# Designing an antibody Fv against the spore protein Tlp

The target is Tlp, a small, acid-soluble spore protein from Bacillaceae. The site is a largely helical surface mixing aromatic, small and charged side chains.

Target sequence: MEWQAKPDDRSDNAEKIRNTIENTKENMRKADFSMKFSNEQDKQNAIEKNQRRKESIEGLQKELQEEQAFSNRND

Starting Fv: VH: QVQLVQSGAEVKKPGSSVKVSCKAFGGLSNLPALSWVRQAPGQGLEWMGRINLVFDTINYAQKFQGRVTLIADKSTNTAYMELSSLRSEDTAVYYCAGLLMTEDDNGLIIWGQGTMVTVSS VL: DIQMTQSPSSLSASVGDRVTITCRASQGVDTLLAWYQQKPEKAPKSLIYAASRLESGVPSRFSGSGSGTDFTLTISSLQPEDFATYYCQQYKSSLSTFGGGTKVEIK

Here is the predicted structure of the unmutated complex.
């Protein structure tokens, strides 16, 4: 029979958010590494992209906190 | 780990082109950069160029600008170096060399086995 | 471009000798310098990265030092398997460069 998570499982949403944060952090780390070996234009482009990634992570961290708080209140 | 395996030896005539492949077992997209280096018989190592695989940009050594084309195909985990307008002084072993991130965010180079390209009349 | 001046171009030494090879960069490269060993008809082998970090499996008789422009590779007690050509490489610049190489011959 079916042993599937409900479509509206909030713990699944929190895990998806954690994974996105982790992937974005890794992309920032790769960019930071690569700019060490790059010309000034590529460095500047990477700095700008990493600033946007940082802002995205901040938003995702707020969403994760909300998802964790929601899950904890269900009792 | 990443392992680089290159295509086999080639014999070419002056004026023609050669395209050497470098397959990255362990994934090309996992390397921040991949360089090509050659070595003529009895000579030192000569850096030809690099693909930055994070920014998808290419830098060529001035000596090869206009004759070398570097290509990365992430879907097949294979990089290529194409050198055109071959001359006898292009006879050399050609290596691909991957730049791997270390845990302390420095880099080290891992090497392919080399591909001999002989240019003769 | 950053030029790498490697010296000496060749040397002869006996088993057990301390061997020192130097590399000078025309511009500062921080610690982004590697050392390679190459034996005839083989691909180069990584010895040292980040100026002073030994690659896994490299004997502790090999060491690297320096930062900025002046770098040294030292073999504290030369062994028969160490006769080879050694190269430095800077990887700080977007245009990487190698030193000219040092051939180490055992007498």
């Amino acid at each position: 029979m079916e042993w599937q998570a409900k479509p509206d499982d909030r713990s699944d949403n929190a895990e998806k958010i954690r994974n996105t944060i982790e992937n974005t952090k890794e992309n920032m780390r790769k960019a930071d590494f690569s700019m060490k070996f790059s010309n000034e234009q590529d460095k500047q482009n990477a700095i700008e992209k990493n600033q946007r990634r940082k802002e995205s992570i901040e938003g995702l961290q707020k969403e994760l906190q909300e998802e964790q708080a929601f899950s904890n209140r269900n009792d | 780990q990443v392992q680089l395996v290159q295509s086999g030896a080639e014999v070419k005539k002056p004026g023609s082109s050669v395209k050497v492949s470098c397959k990255a077992f362990g994934g090309l997209s996992n390397l921040p950069a991949l360089s090509w280096v050659r070595q003529a018989p009895g000579q030192g190592l000569e850096w030809m160029g690099r693909i930055n695989l994070v920014f998808d940009t290419i830098n060529y050594a001035q000596k090869f600008q206009g004759r070398v084309t570097l290509i990365a195909d992430k879907s097949t985990n294979t990089a290529y170096m194409e050198l055109s307008s071959l001359r006898s002084e292009d006879t050399a072993v050609y290596y691909c060399a991957g730049l791997l991130m270390t845990e302390d965010d420095n880099g080290l180079i891992i090497w392919g086995q080399g591909t001999m390209v002989t240019v003769s009349s | 471009d950053i030029q790498m001046t490697q010296s000496p171009s060749s040397l002869s030494a006996s088993v057990g000798d301390r061997v020192t090879i130097t590399c000078r960069a025309s511009q500062g490269v921080d610690t982004l310098l590697a050392w390679y060993q190459q034996k005839p008809e083989k691909a180069p082998k990584s010895l040292i990265y980040a100026a002073s970090r030994l690659e896994s499996g490299v004997p502790s008789r090999f060491s690297g030092s320096g930062s900025g422009t002046d770098f040294t590779l030292t073999i504290s007690s030369l062994q028969p398997e160490d006769f080879a050509t050694y190269y430095c490489q800077q990887y700080k610049s977007s245009l990487s460069t190698f030193g000219g190489g040092t051939k180490v011959e055992i007498k």

Nothing here is measured; every structure and outcome is a computed prediction. Residues are numbered sequentially along each chain, without an antibody numbering scheme.

At the start, heavy-chain Pro32, Leu99 and Met101 surround target Phe33, while heavy-chain Leu99 and light-chain Tyr91 meet target Phe37. Heavy-chain Phe55 lies against target Ala31, Ser34, Asp42 and Ala46, and heavy-chain Asp105 forms a salt bridge with target Arg29. Each mutant is built on the running best, and its substitutions carry forward only if it beats that design.

## Mutant 1

Is heavy-chain p.Phe55Tyr/p.Asn106Ser predicted to harm or help the complex?

Result: Neither; it is roughly neutral. Tyr55 keeps most of the ring's packing, trading contact with target Asp42 for a hydrogen bond to the backbone of target Ala31. Position 106 remains peripheral.

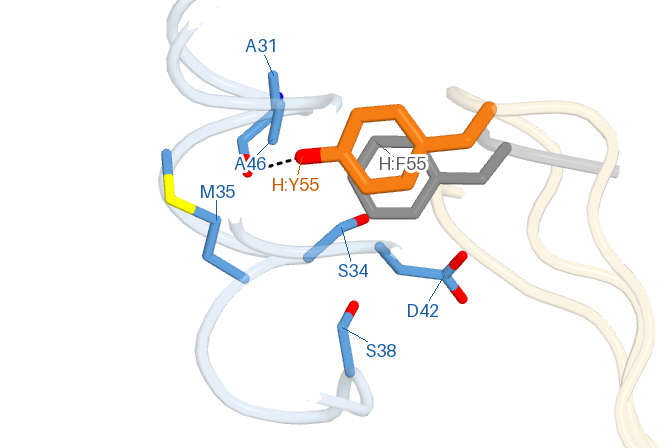
Heavy-chain p.Phe55Tyr, with the old side chain gray, the new one orange, and target residues including Ala31, Ser34 and Ala46 blue. The close-ups each come from a single predicted structure, whose polar contacts are dashed; the text goes by what most predictions agree on, which may be fewer bonds.

## Mutant 2

Does heavy-chain p.Leu99Asp/p.Gly107Ser make the modelled association less stable?

Result: Yes, it becomes less stable, and no reliable pose emerges. Leu99 rests against target Phe33 and Phe37, whereas Gly107 only grazes the former. Burying a carboxylate beside those rings is probably costly, though the serine may contribute.

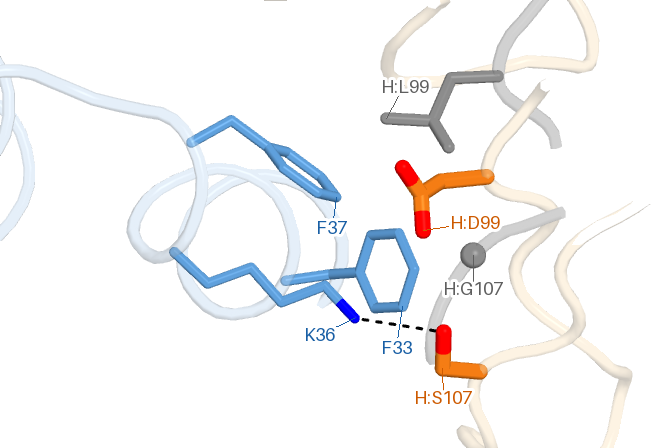
Heavy-chain p.Leu99Asp/p.Gly107Ser beside target Phe33, Lys36 and Phe37.

## Mutant 3

Should we expect heavy-chain p.Ser29Arg/p.Arg50Leu to leave binding intact, or change it?

Result: Expect it to stay intact. Before and after, position 29 merely brushes target Lys30 and position 50 has no lasting contact. Heavy-chain Asn52 and Phe55 gain contacts with target Ser38, without net benefit.

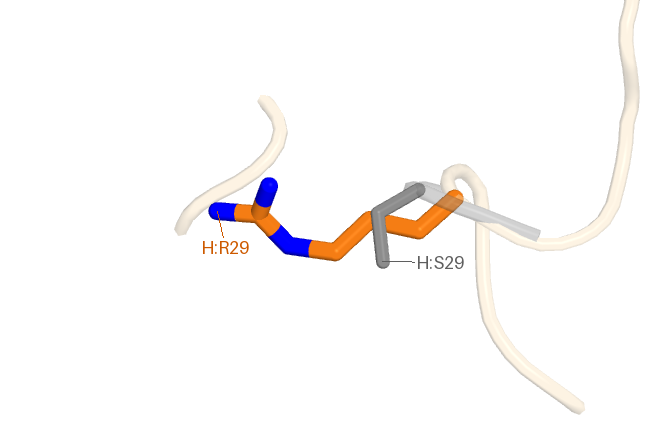
Heavy-chain p.Ser29Arg, with no target residue near enough to draw.

## Mutant 4

If built, would heavy-chain p.Phe55Ser with light-chain p.Lys92Phe beat the running best at binding?

Result: Probably not; it is predicted to fall short. Its placement is uncertain. Serine is presumably too small to replace the ring's packing, although light-chain position 92, previously without a stable contact, also changes.

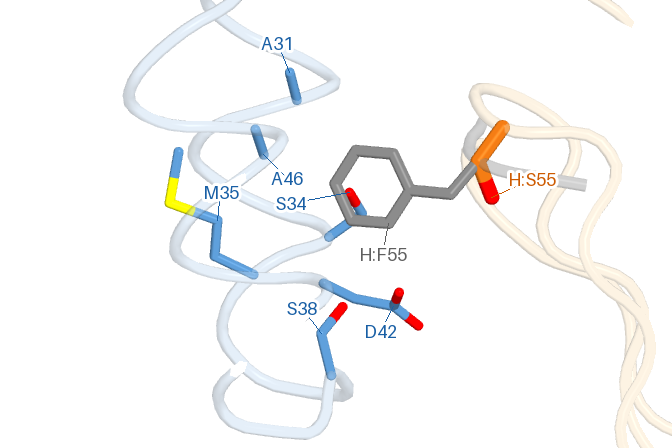
Heavy-chain p.Phe55Ser near target Ala31, Ser34, Asp42 and Ala46.

## Mutant 5

Is heavy-chain p.Pro32Gln/p.Phe55Arg likely to harm binding?

Result: Yes, harm is predicted, and the Fv cannot be placed with confidence. Two nonpolar packing residues become polar or charged. Glutamine may suit target Phe33 poorly, and arginine may fit badly near target Ala46 despite the neighbouring Asp42.

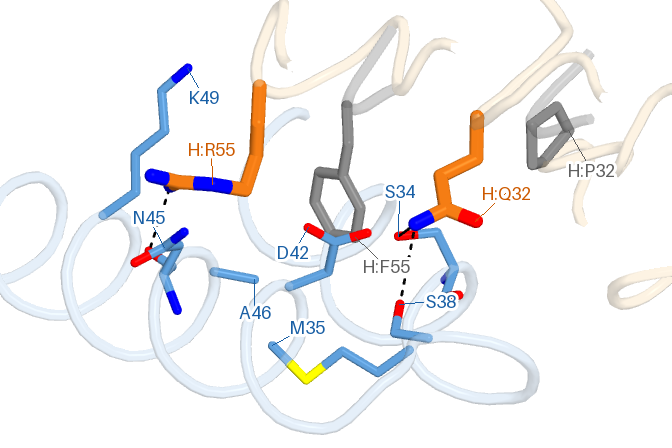
Heavy-chain p.Pro32Gln/p.Phe55Arg with target Ser34, Asp42 and Ala46.

## Mutant 6

Is heavy-chain p.Pro32Lys with light-chain p.Leu32Val/p.Tyr91Gln harmful or helpful to the modelled complex?

Result: Harmful. The replaced proline and tyrosine contact target Phe33 and Phe37 respectively, so polar replacements may cover those rings less well. Without a trustworthy pose, the blame cannot be divided.

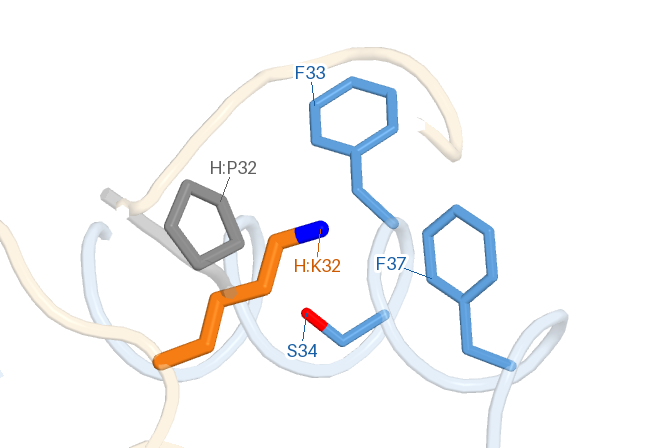
Heavy-chain p.Pro32Lys beside target Phe33, Ser34 and Phe37.

## Mutant 7

Does heavy-chain p.Phe55Met with light-chain p.Tyr91Glu destabilize the predicted association?

Result: No, it becomes more stable, making this the running best. Met55 exchanges target Ala31 for Met35 while keeping Ser34, Asp42 and Ala46. Light-chain Glu91 largely releases target Phe37, which heavy-chain Ala33, Arg50 and Asn52 now contact. The gain may reflect methionine's flexible fit, this repacking, or both.

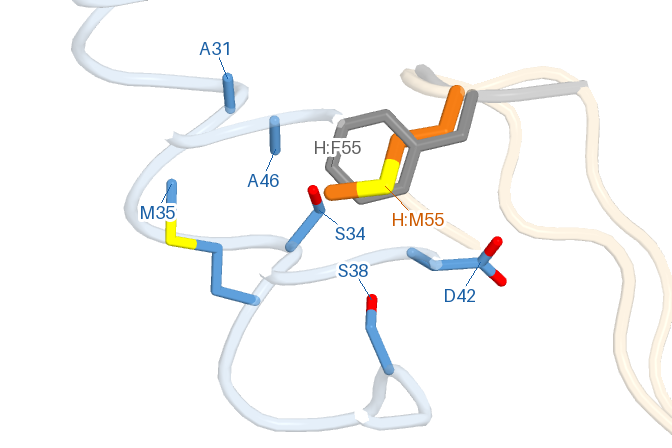
Heavy-chain p.Phe55Met among target Ser34, Met35, Asp42 and Ala46.

## Mutant 8

Should we expect heavy-chain p.Pro32Leu/p.Met101Phe with light-chain p.Lys92Gly to change binding?

Result: Yes, predicted binding improves, and all three substitutions carry forward. Heavy-chain Leu32 reaches target Lys30 as well as Phe33, and heavy-chain Phe101 keeps methionine's contacts with target Arg29, Lys30 and Phe33. Light-chain Gly92 stays marginal.

Light-chain Leu32 also gains target Phe33, while heavy-chain Leu99 loses it and heavy-chain Asp105 loses a backbone hydrogen bond to target Lys36. A better nonpolar enclosure of the ring plausibly outweighs these losses.

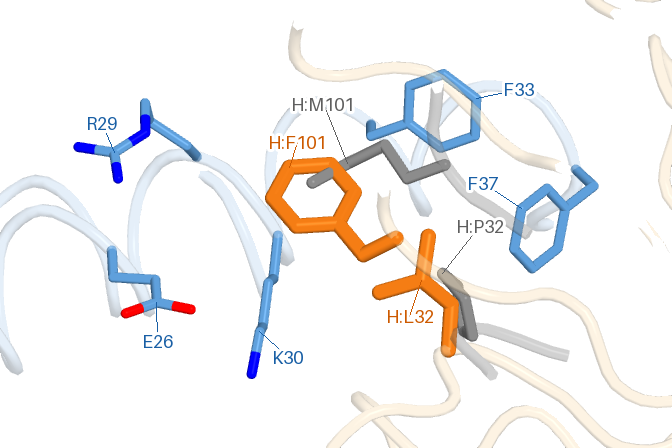
Heavy-chain p.Pro32Leu/p.Met101Phe with target Arg29, Lys30 and Phe33.

## Mutant 9

Would heavy-chain p.Met55Ile/p.Phe101Leu/p.Asp105Asn, once built, bind better than the running best?

Result: Probably not; it is predicted to fall far short. Ile55 moves from target Ser34, Met35 and Ser38 toward Asn45 and Lys49. Leu101 retains only target Phe33, and uncharged Asn105 loses the salt bridge to target Arg29. Any of these could matter.

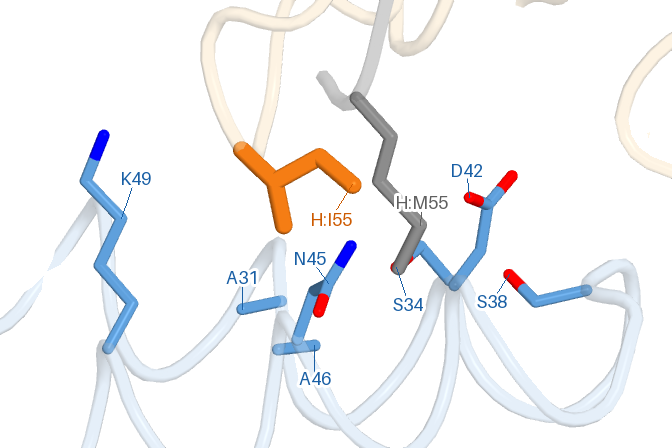
Heavy-chain p.Met55Ile near target Asp42, Asn45, Ala46 and Lys49.

## Mutant 10

Is heavy-chain p.Met55His/p.Thr57Arg with light-chain p.Ser94Glu likely to harm binding?

Result: Yes, the predicted loss is large, with no dependable pose. Histidine is more polar and less pliable than methionine and may fit poorly between target Met35 and Ala46. The two new charges at the interface edge may also interfere.

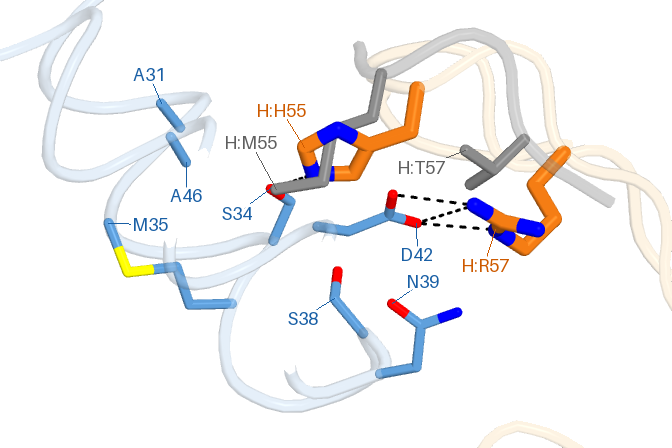
Heavy-chain p.Met55His/p.Thr57Arg near target Met35, Asp42 and Ala46.

## Mutant 11

Is heavy-chain p.Ser29Lys/p.Leu32Val/p.Asn52Ala expected to harm or help the complex?

Result: Neither; it is about even, although the pose shifts. Val32 holds target Lys30 and Phe33 and adds Ser34, while Ala52 gives up target Phe37 and Ser38. Heavy-chain Ala33 and Arg50 also lose target Phe37. New backbone hydrogen bonds, including one from heavy-chain Lys29 to target Lys30, may compensate.

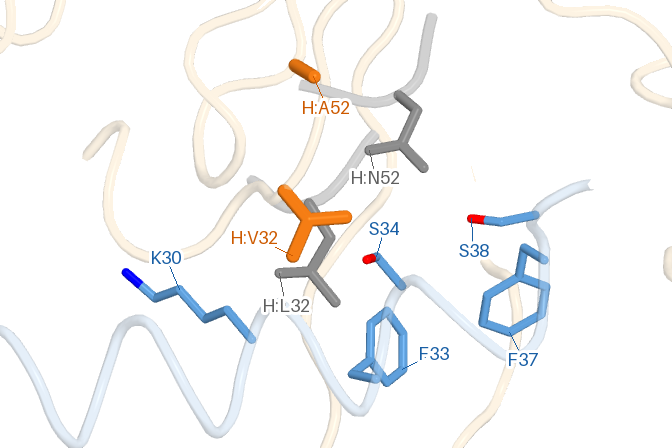
Heavy-chain p.Leu32Val/p.Asn52Ala with target Lys30, Phe33, Phe37 and Ser38.

## Mutant 12

Does heavy-chain p.Leu32Gln with light-chain p.Leu32Asp make the computed association less stable?

Result: Yes, much less stable, and no convincing arrangement emerges. Both leucines touch target Phe33 in the running best, so making them polar probably strips away its hydrophobic cover.

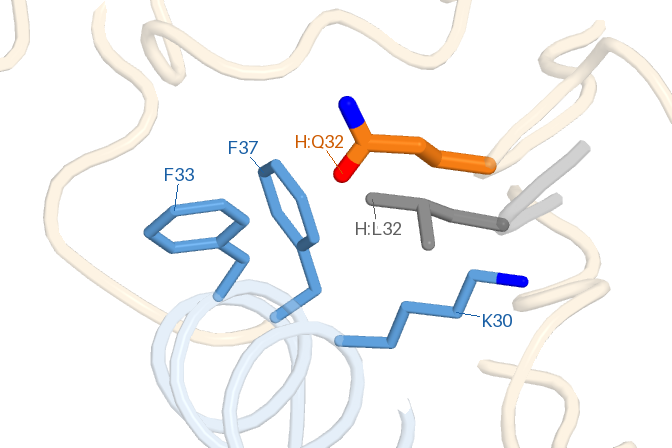
Heavy-chain p.Leu32Gln beside target Lys30, Phe33 and Phe37.

## Mutant 13

Should we expect heavy-chain p.Phe101Leu with light-chain p.Gly92Lys to leave binding intact, or change it?

Result: Expect a change for the worse. Leu101 meets the same target residues as phenylalanine, and Lys92 hardly reaches the target. Heavy-chain Met55 loses target Met35, while heavy-chain Thr102 gains a backbone hydrogen bond to target Arg29. These contacts do not clearly explain the decline.

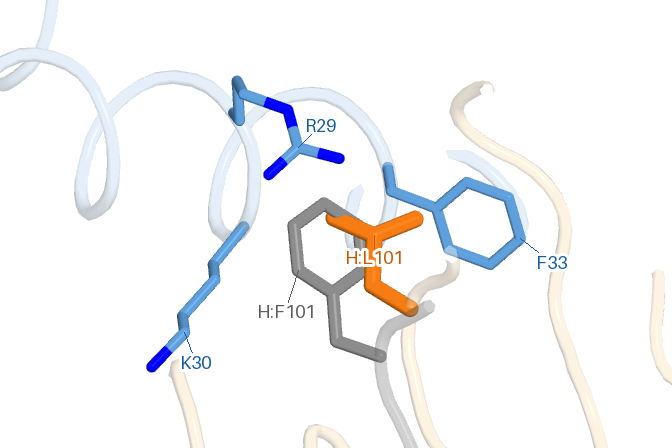
Heavy-chain p.Phe101Leu against target Arg29, Lys30 and Phe33.

## Mutant 14

Assuming heavy-chain p.Ala33Phe/p.Met55Ala were built, would it outdo the running best?

Result: Probably not; predicted binding is far weaker. Heavy-chain position 33 still contacts target Phe37, but the pose moves and heavy-chain Arg50 and Asn52 lose that ring. Ala55 forfeits methionine's packing. Added bulk at one position and missing bulk at the other may both hurt.

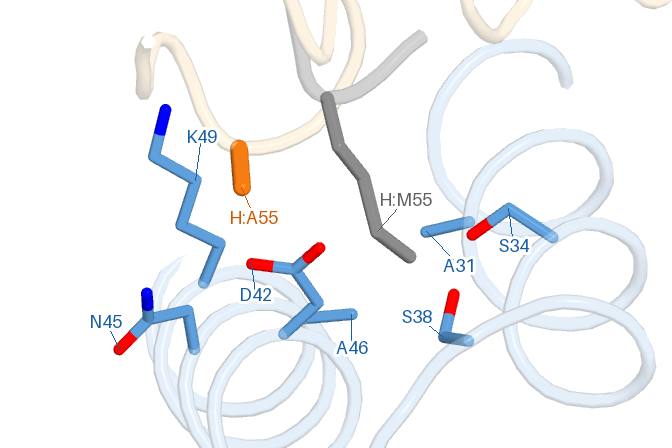
Heavy-chain p.Met55Ala with target Ser34, Asn45, Ala46 and Lys49.

## Mutant 15

Is heavy-chain p.Ala33Ile/p.Met55Phe likely to be harmful to binding?

Result: Yes, severe harm is predicted, leaving the pose unresolved. Phe55 is accommodated in the starting design, so suspicion falls on isoleucine crowding target Phe37. However, the surroundings have changed, and neither substitution is tested alone.

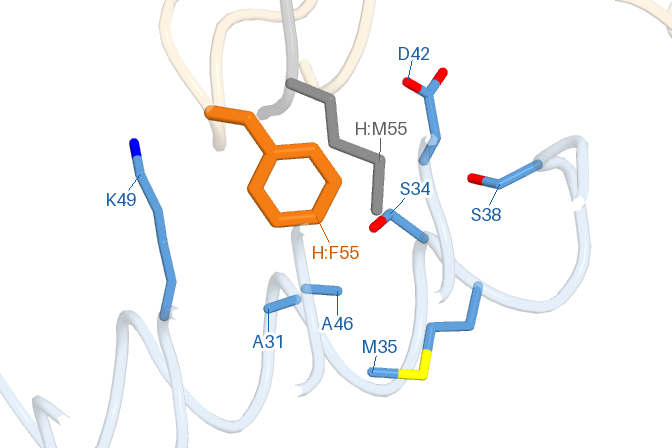
Heavy-chain p.Met55Phe near target Ser34, Met35, Asp42 and Ala46.

## Mutant 16

Is heavy-chain p.Val54Tyr/p.Asp105Tyr with light-chain p.Leu32Met harmful or helpful to the predicted complex?

Result: Very harmful. Tyr54 loses target Ser34 but gains hydrogen bonds to target Asn27 and Arg53, and light-chain Met32 preserves leucine's contacts. Tyr105 has no steady partner, suggesting that losing the salt bridge to target Arg29 may outweigh the new bonds.

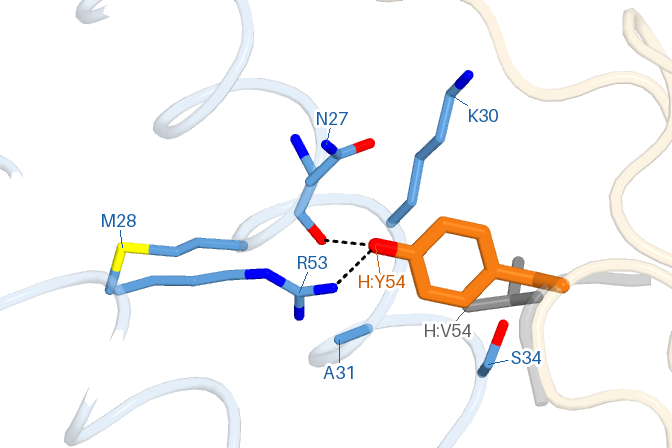
Heavy-chain p.Val54Tyr among target Asn27, Lys30, Ala31 and Arg53.

## Mutant 17

Does heavy-chain p.Leu108Arg with light-chain p.Ser94Thr make the modelled association less stable?

Result: No, stability rises, and this becomes the running best. Thr94 settles against target Ser38 and Asn39, which serine only skims, although heavy-chain Ala33 and Asn52 lose target Phe37. Threonine's extra methyl group may improve the fit. Position 108 has no persistent target contact either way, but could act indirectly.

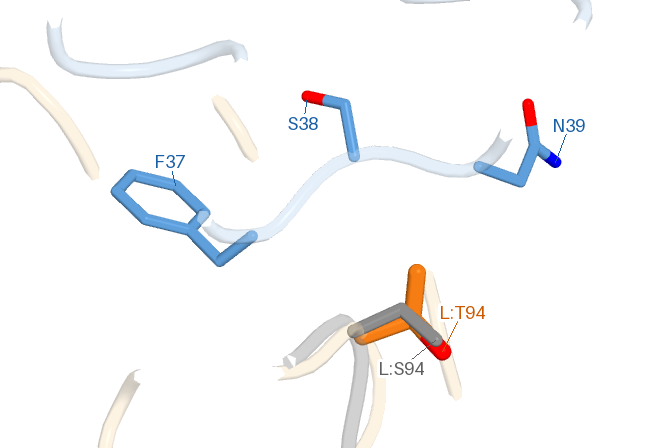
Light-chain p.Ser94Thr beside target Phe37, Ser38 and Asn39.

## Mutant 18

Should we expect heavy-chain p.Ser29Arg/p.Phe101His with light-chain p.Ser93Pro to preserve binding, or change it?

Result: Expect a large change for the worse. His101 loses target Phe33, while heavy-chain Arg29 and light-chain Pro93 make only glancing contacts. The pose shifts, the salt bridge to target Arg29 breaks, and light-chain Leu32 and Thr94 lose target Phe33 and Ser38 respectively. Histidine's polarity or proline's backbone constraint could be responsible.

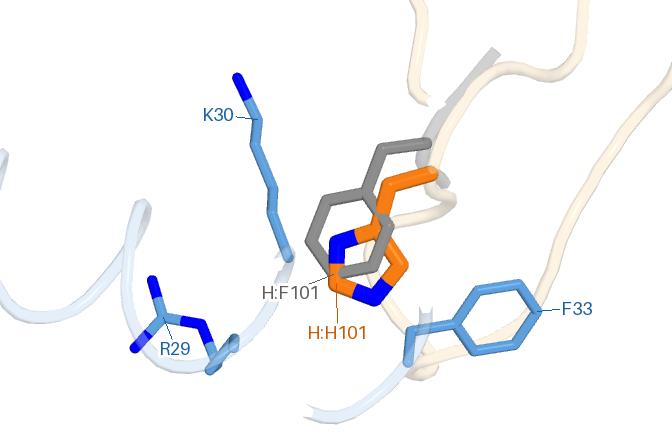
Heavy-chain p.Phe101His with target Arg29, Lys30 and Phe33.

## The overall best

Mutant 17, which also carries the substitutions of mutants 7 and 8, is predicted to bind far better than the start. Confidence in its modelled interface is moderate.

Final Fv: VH: QVQLVQSGAEVKKPGSSVKVSCKAFGGLSNLLALSWVRQAPGQGLEWMGRINLVMDTINYAQKFQGRVTLIADKSTNTAYMELSSLRSEDTAVYYCAGLLFTEDDNGRIIWGQGTMVTVSS VL: DIQMTQSPSSLSASVGDRVTITCRASQGVDTLLAWYQQKPEKAPKSLIYAASRLESGVPSRFSGSGSGTDFTLTISSLQPEDFATYYCQQEGSTLSTFGGGTKVEIK

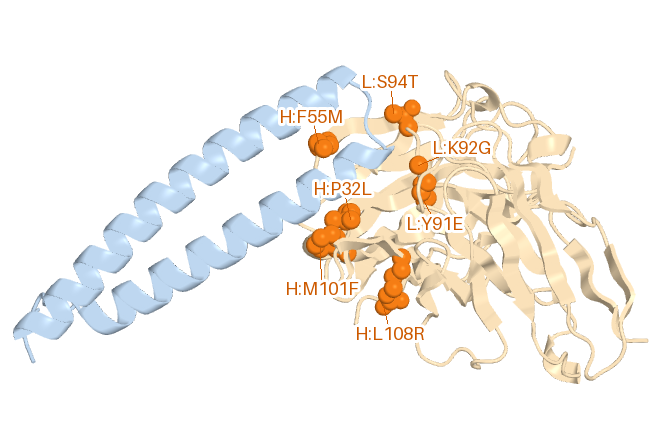
The final complex, with the target pale blue, the binder pale orange and side chains that differ from the start as orange spheres.

## What Tlp wants from a binder

The predictions favor nonpolar cover for target Phe33: leucine at position 32 of both chains and phenylalanine at heavy-chain 101. Heavy-chain Leu99 and Arg50 cover target Phe37. Nearby, they favor heavy-chain Val54 and flexible Met55 around target Ser34, acidic heavy-chain Asp105 opposite target Arg29, and light-chain Thr94 on the target's Ser38–Asn39 loop.

They disfavor polar replacements at heavy-chain 32, 99 and 101, small or basic residues at heavy-chain 55, bulk at heavy-chain 33, and loss of the salt bridge. Extra hydrogen bonds do not reliably help. Because every mutant combines substitutions, each single-position preference remains an inference.